Side-chain swaps in a minibinder against a bacterial DUF3368 domain-containing protein

Target sequence: MNKRTVINAGPLVALSLLERLDLLPALFREFWIPAPVYAEVIIAGLGRPGAADLSAPQWVAHIRQGPEPDPLLVAELDPGEASVIALARTLLPCTVIIDERRGRRIAHQIYGLPVKGTAGLLAEARRRGLVGDLRPMLYQLKAAGYFLADSVIDAACEAAEDPD

Starting binder: GVLPIGEDVIGVLVRQDNQVTLLIIVPKLDKEIRKNIKKVAKEFFKIGKKLAKELEKELGVKAKVKQKVYKKKDGLAIIITINLSKKKKKKR

A model of the two together, with the target as the first chain:
Amino acid sequence: MNKRTVINAGPLVALSLLERLDLLPALFREFWIPAPVYAEVIIAGLGRPGAADLSAPQWVAHIRQGPEPDPLLVAELDPGEASVIALARTLLPCTVIIDERRGRRIAHQIYGLPVKGTAGLLAEARRRGLVGDLRPMLYQLKAAGYFLADSVIDAACEAAEDPD
Amino acid sequence: GVLPIGEDVIGVLVRQDNQVTLLIIVPKLDKEIRKNIKKVAKEFFKIGKKLAKELEKELGVKAKVKQKVYKKKDGLAIIITINLSKKKKKKR
Repeated sequence: MNKRTVINAGPLVALSLLERLDLLPALFREFWIPAPVYAEVIIAGLGRPGAADLSAPQWVAHIRQGPEPDPLLVAELDPGEASVIALARTLLPCTVIIDERRGRRIAHQIYGLPVKGTAGLLAEARRRGLVGDLRPMLYQLKAAGYFLADSVIDAACEAAEDPD
Repeated sequence: GVLPIGEDVIGVLVRQDNQVTLLIIVPKLDKEIRKNIKKVAKEFFKIGKKLAKELEKELGVKAKVKQKVYKKKDGLAIIITINLSKKKKKKR
């Protein structure tokens, strides 16, 4: 169980769409939203349900700016993902929550950071009894335009039922 | 002060340890702001410097101000970071 995490825009939007931002403080002792990620979500979410909730003081308090990302991060990833990895490296041990495949690979294989996706986050929440059935939740995200491969949904549901 | 960037500007000010972050978000750039991003960013940097001066005075610290500007789709984010550190000891 990781006590610290840094979350990217995609997973943050997903939790906002599900109206389950509360899972972040429930699952982690410490979580951070990089300033570029927060801005990205606010800009993308103008006029969307749920995104406005991120302006509440309890979420704003979790905004943090990290150091300048390494040139590799700037070259290979968008500013949000680059900022997630850069910030997480100052907070070790720290899990990063990233859904995008390239960002996940770079975080894990190059920087040695533990990585979870949105589906994995929700599977952990399910194992802890914080959420109900995952499949309806994950299809709700898919219906809202959030990309989730069926294999990822199946794997998350299987992981949530594992008594580990 | 008021900046000529519209009424949909979102300002966020947070402090984490020795870092103060002023985050200015313009969700939807209009044509005039888009042509004047450099000028708008410069004005917000001045605001950041004024805030840094007040923090130095109030807290008895040194402050370094940095700015990053991000253009995202039709929006703009200006991130001003004020890093606080202890003043150096003065020789007598």

All structures and changes in binding described here are predicted by computation, not measured.

Trial 1. With Q16N and K68H in the starting binder, predicted binding is about the same. The shorter N16 still rests on target W32 and hydrogen-bonds to the backbone of target A61 and I63. H68 trades a salt bridge with target E68 for a hydrogen bond. The starting design remains the running best.

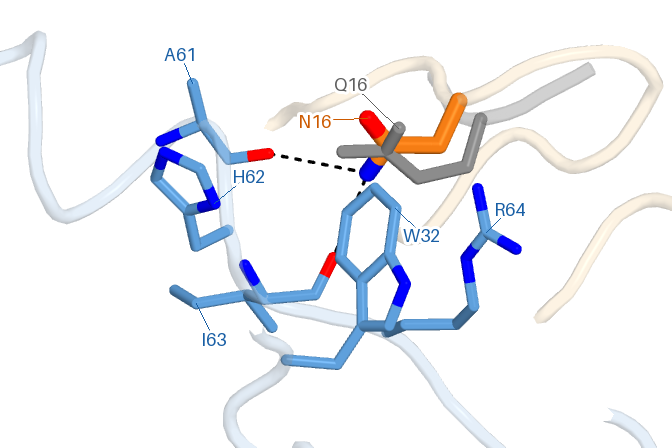
Q16N beside target W32, A61 and I63, with the old side chain gray, the new one orange and target residues blue. Only one of the repeated predictions is pictured each time, with dashes for its possible hydrogen bonds; the text follows the consensus of the predictions, so the two can differ.

Trial 2. L23F with L76I yields a binder predicted to grip far less firmly than the running best. L23 lies against target Y38, while L76 only grazes target I43. The variant cannot be placed reliably, so its contacts are unknown. A rigid ring may crowd position 23, but neither swap is isolated, and both are dropped.

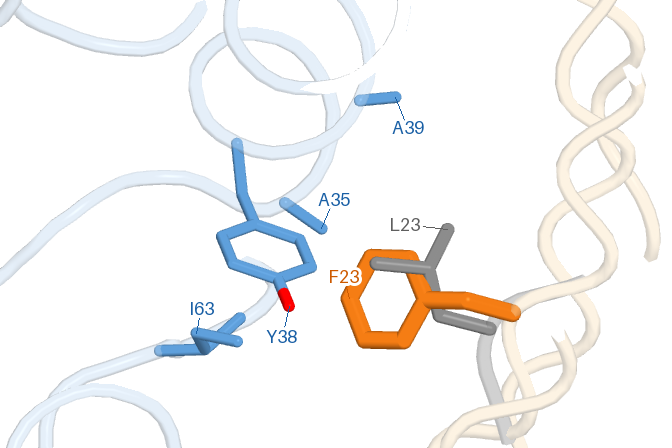
L23F near target A35, Y38, A39 and I63.

Trial 3. Taken together, T21I and K72F appear to favor binding in the model. On a binder strand, T21 hardly reaches target Q65, whereas I21 lies against target I63, R64 and Q65. In a loop, F72 gives up the lysine's salt bridge to target E40 but keeps touching that residue and reaches target I43. Added nonpolar contact plausibly outweighs the lost charge pair, though the credit cannot be divided here. This variant becomes the running best.

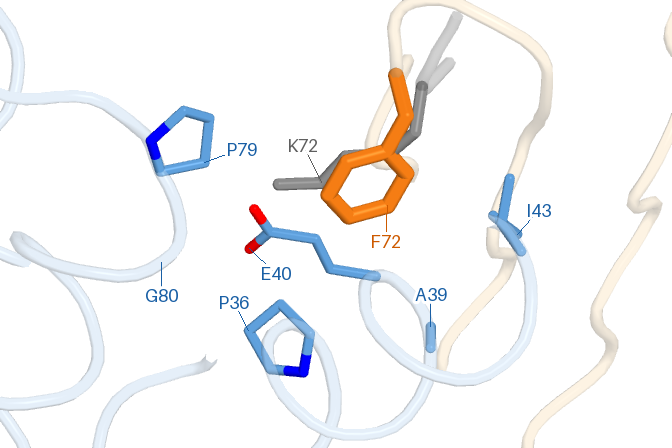
K72F near target A39, E40 and I43.

Trial 4. The variant with Q19W and I21Y is predicted to bind about as well as the running best. W19 loses the glutamine's hydrogen bond to the target Q65 backbone and finds no lasting contact. Y21 still covers target R64 and Q65, but not I63. A new hydrogen bond from binder Q16 to target R64 may help offset these losses. Neither swap is kept.

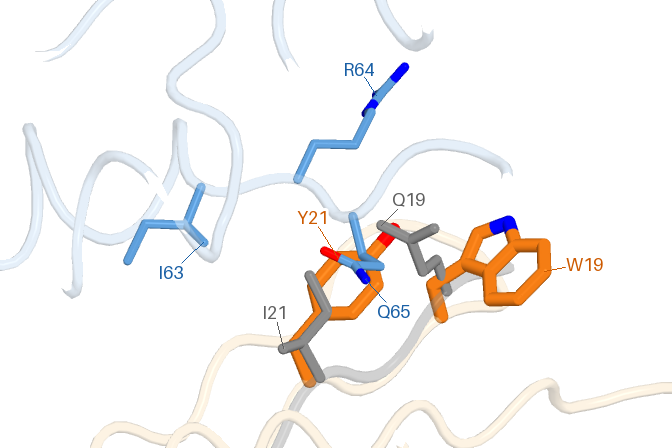
I21Y and Q19W beside target I63, R64 and Q65.

Trial 5. For Q16K with I21K, predicted affinity falls sharply. The model finds no dependable arrangement to compare with the old contacts of Q16 around target W32 and of I21 along target I63 to Q65. Both swaps put positive charge near target R64, so repulsion is a possible cause, although either lysine alone could be responsible. Both are discarded.

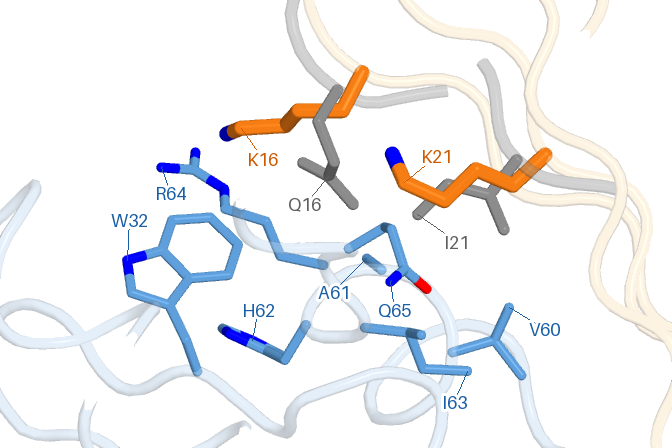
Q16K and I21K near target W32, A61, I63, R64 and Q65.

Trial 6. With V14S in place, modelled binding is about the same as for the running best. The valine's nonpolar contact with target V60 and I63 gives way to a serine hydrogen bond to the V60 backbone, and neighboring binder V12 now touches V60. These changes may roughly cancel. V14 is retained.

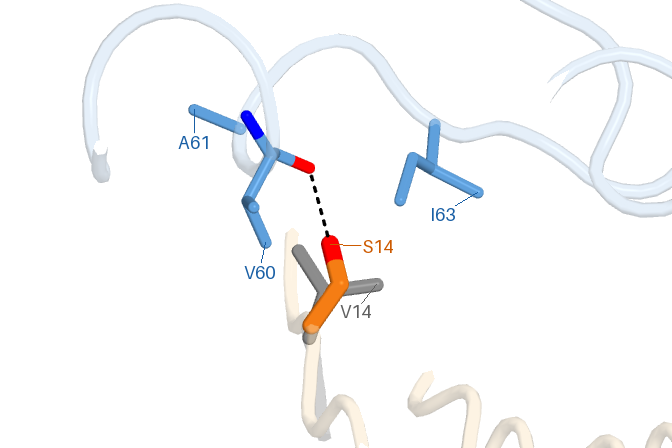
V14S beside target V60, A61 and I63.

Trial 7. D74N with L76N yields a binder expected to grip just as firmly as the running best. Both positions only brush target I43, before and after. Removing a charge and a hydrophobic side chain probably matters little this far out on the rim. The swaps are not carried forward.

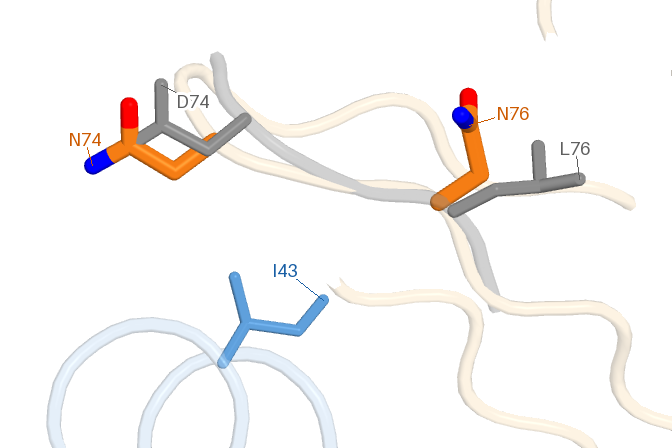
D74N and L76N near target I43.

Trial 8. Taken on its own, I25Y appears to strongly disfavor binding in the model. The tyrosine meets the same residues of a target helix as the isoleucine: Y38, A39, I42 and I43. Elsewhere, binder Q16 loses its hydrogen bond to the target I63 backbone and binder I79 leaves target Q65, but both losses also occur in neutral trials. The contacts thus do not explain the drop; a large, hydroxyl-bearing ring may simply fit this hydrophobic patch poorly. I25 stays.

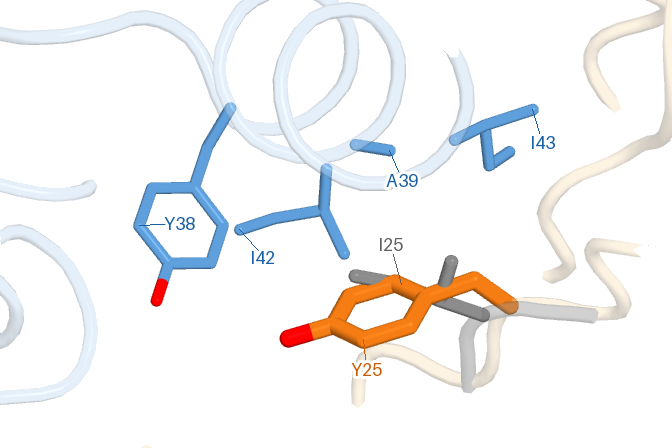
I25Y against target Y38, A39, I42 and I43.

Trial 9. The E32K variant is predicted to bind about as well as the running best. Position 32 sits on a binder helix and makes no persistent target contact with either side chain, which likely explains why reversing its charge goes unnoticed. The swap is set aside.

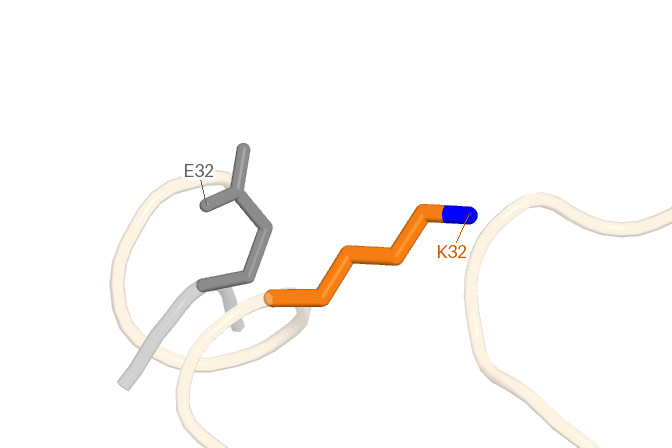
E32K, with no target residue close enough to be drawn.

Trial 10. For I21A, predicted affinity goes down. Alanine loses the isoleucine's hold on target I63, R64 and Q65, while binder L23 shifts from target Y38 toward A35 and I63. This single swap suggests that position 21 needs enough bulk to reach the target, consistent with tyrosine being tolerated in trial 4. I21 is kept.

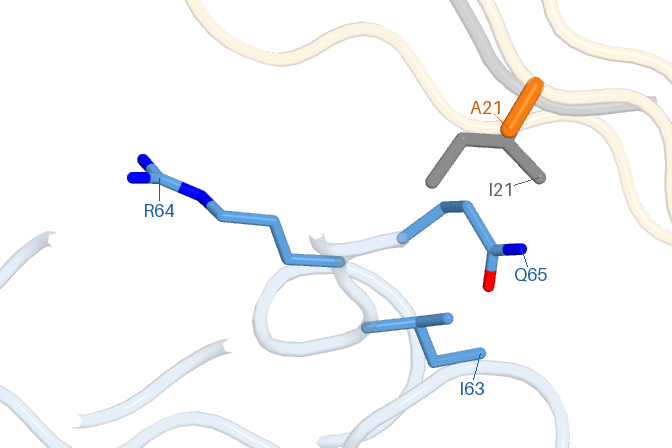
I21A beside target I63, R64 and Q65.

Trial 11. With I25L in place, computed binding matches that of the running best. Leucine keeps target A39, I42 and I43, although it no longer touches target Y38, and neither does binder L23. Set against trial 8, this suggests that the patch accepts an aliphatic side chain of this size with either branching pattern. The running best is unchanged.

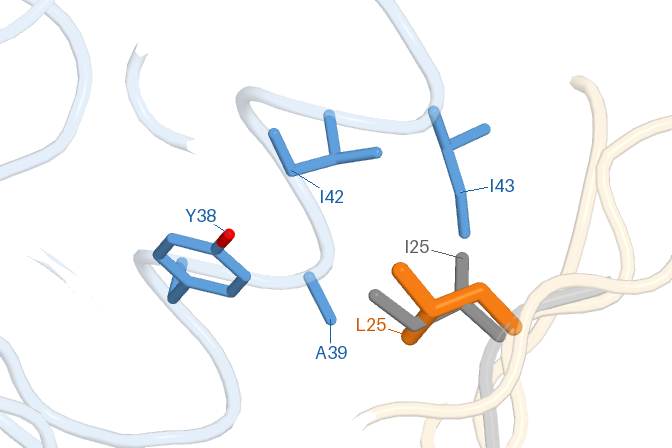
I25L near target Y38, A39, I42 and I43.

Trial 12. N18D yields a binder predicted to grip more firmly than the running best. The asparagine, in a binder loop, has no stable partner, whereas the aspartate forms a salt bridge with target R64. Binder Q16 also gains a hydrogen bond to R64, and binder Q19 shifts its side-chain contact from target Q65 onto R64. Since the two side chains are nearly identical in size, the negative charge is the likely source of the gain. This variant becomes the running best.

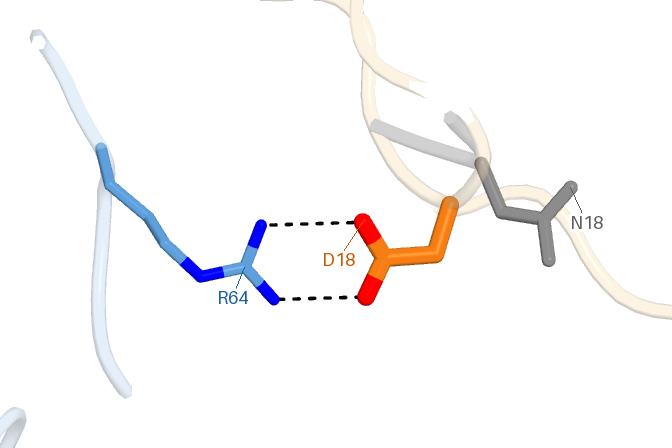
N18D beside target R64.

Trial 13. On its own, I79Y appears to weigh heavily against binding in the model. On a binder strand, I79 rests on target A35 and P36; the tyrosine keeps both and adds target A39. The contacts offer no explanation, but the ring may be too large to sit comfortably against these small helix residues. The swap is rejected.

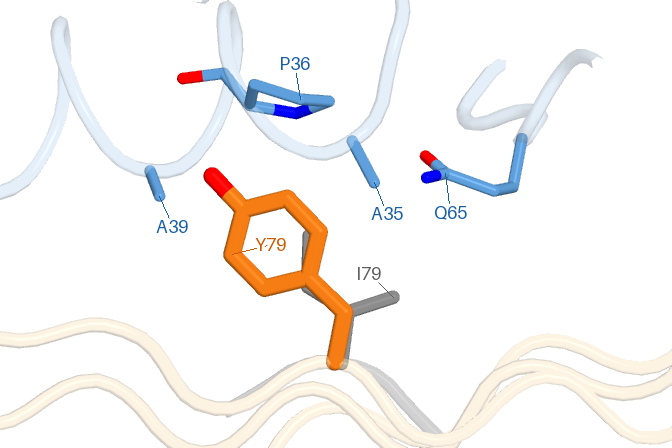
I79Y against target A35, P36 and A39.

Trial 14. The K66R variant is expected to bind about as well as the running best. The binder's lysine has no regular partner, while the arginine hydrogen-bonds to the backbone of target G66. Such a bond, if exposed, may do little more than replace one to water. K66 remains.

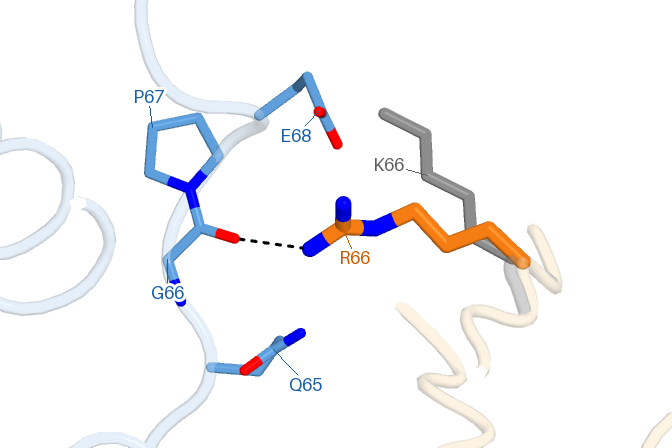
K66R near target Q65, G66, P67 and E68.

Trial 15. For L23M with K28R, predicted affinity is level with the running best. The flexible methionine keeps the leucine's contact with target Y38 and extends to target A35 and I63. In a loop, R28 just skims target L46, where the lysine has no steady contact. The wider reach brings no evident benefit, and neither swap is adopted.

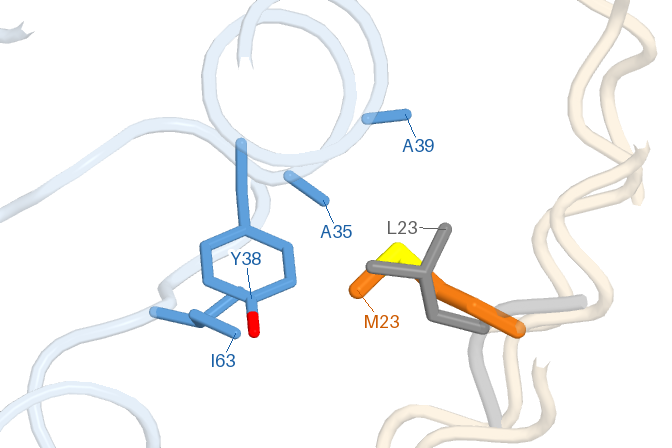
L23M near target A35, Y38, A39 and I63.

The best design overall is that of trial 12, which carries N18D, T21I and K72F. It has a confidently modelled interface and is predicted to bind far better than the starting design.

Final binder: GVLPIGEDVIGVLVRQDDQVILLIIVPKLDKEIRKNIKKVAKEFFKIGKKLAKELEKELGVKAKVKQKVYKFKDGLAIIITINLSKKKKKKR

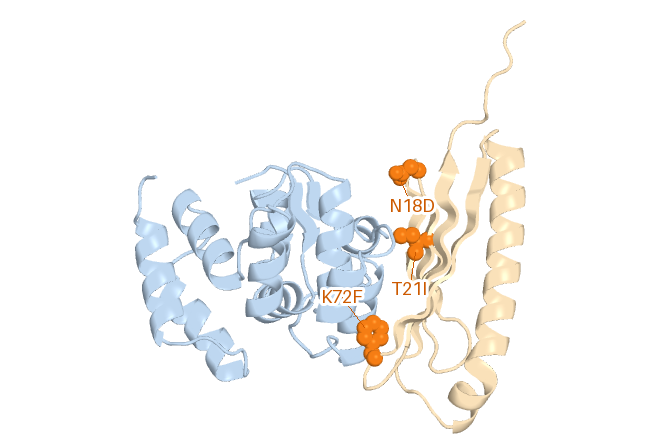
The final complex, with the target pale blue, the binder pale orange and side chains that differ from the start as orange spheres.

The predictions favor a binder that covers two neighboring parts of this target. Along the target helix from A35 to I43, they favor medium-sized aliphatic side chains: isoleucine or leucine at binder position 25, isoleucine at 79, and leucine or methionine at 23. Phenylalanine suits loop position 72, over target A39, E40 and I43, though it is tested only alongside T21I. Along target I63 to Q65, they favor a substantial, uncharged side chain such as isoleucine at binder position 21, an amide at 16 to meet the target backbone, and aspartate at 18 to pair with target R64.

The predictions argue against tyrosine at binder position 25 or 79, even where it keeps or adds contacts, and against alanine at 21. They also disfavor lysines at 16 and 21 together, and L23F combined with L76I, without showing which swap in each pair is at fault. The swaps tried at binder positions 14, 32, 66 and 74 leave predicted binding essentially unchanged.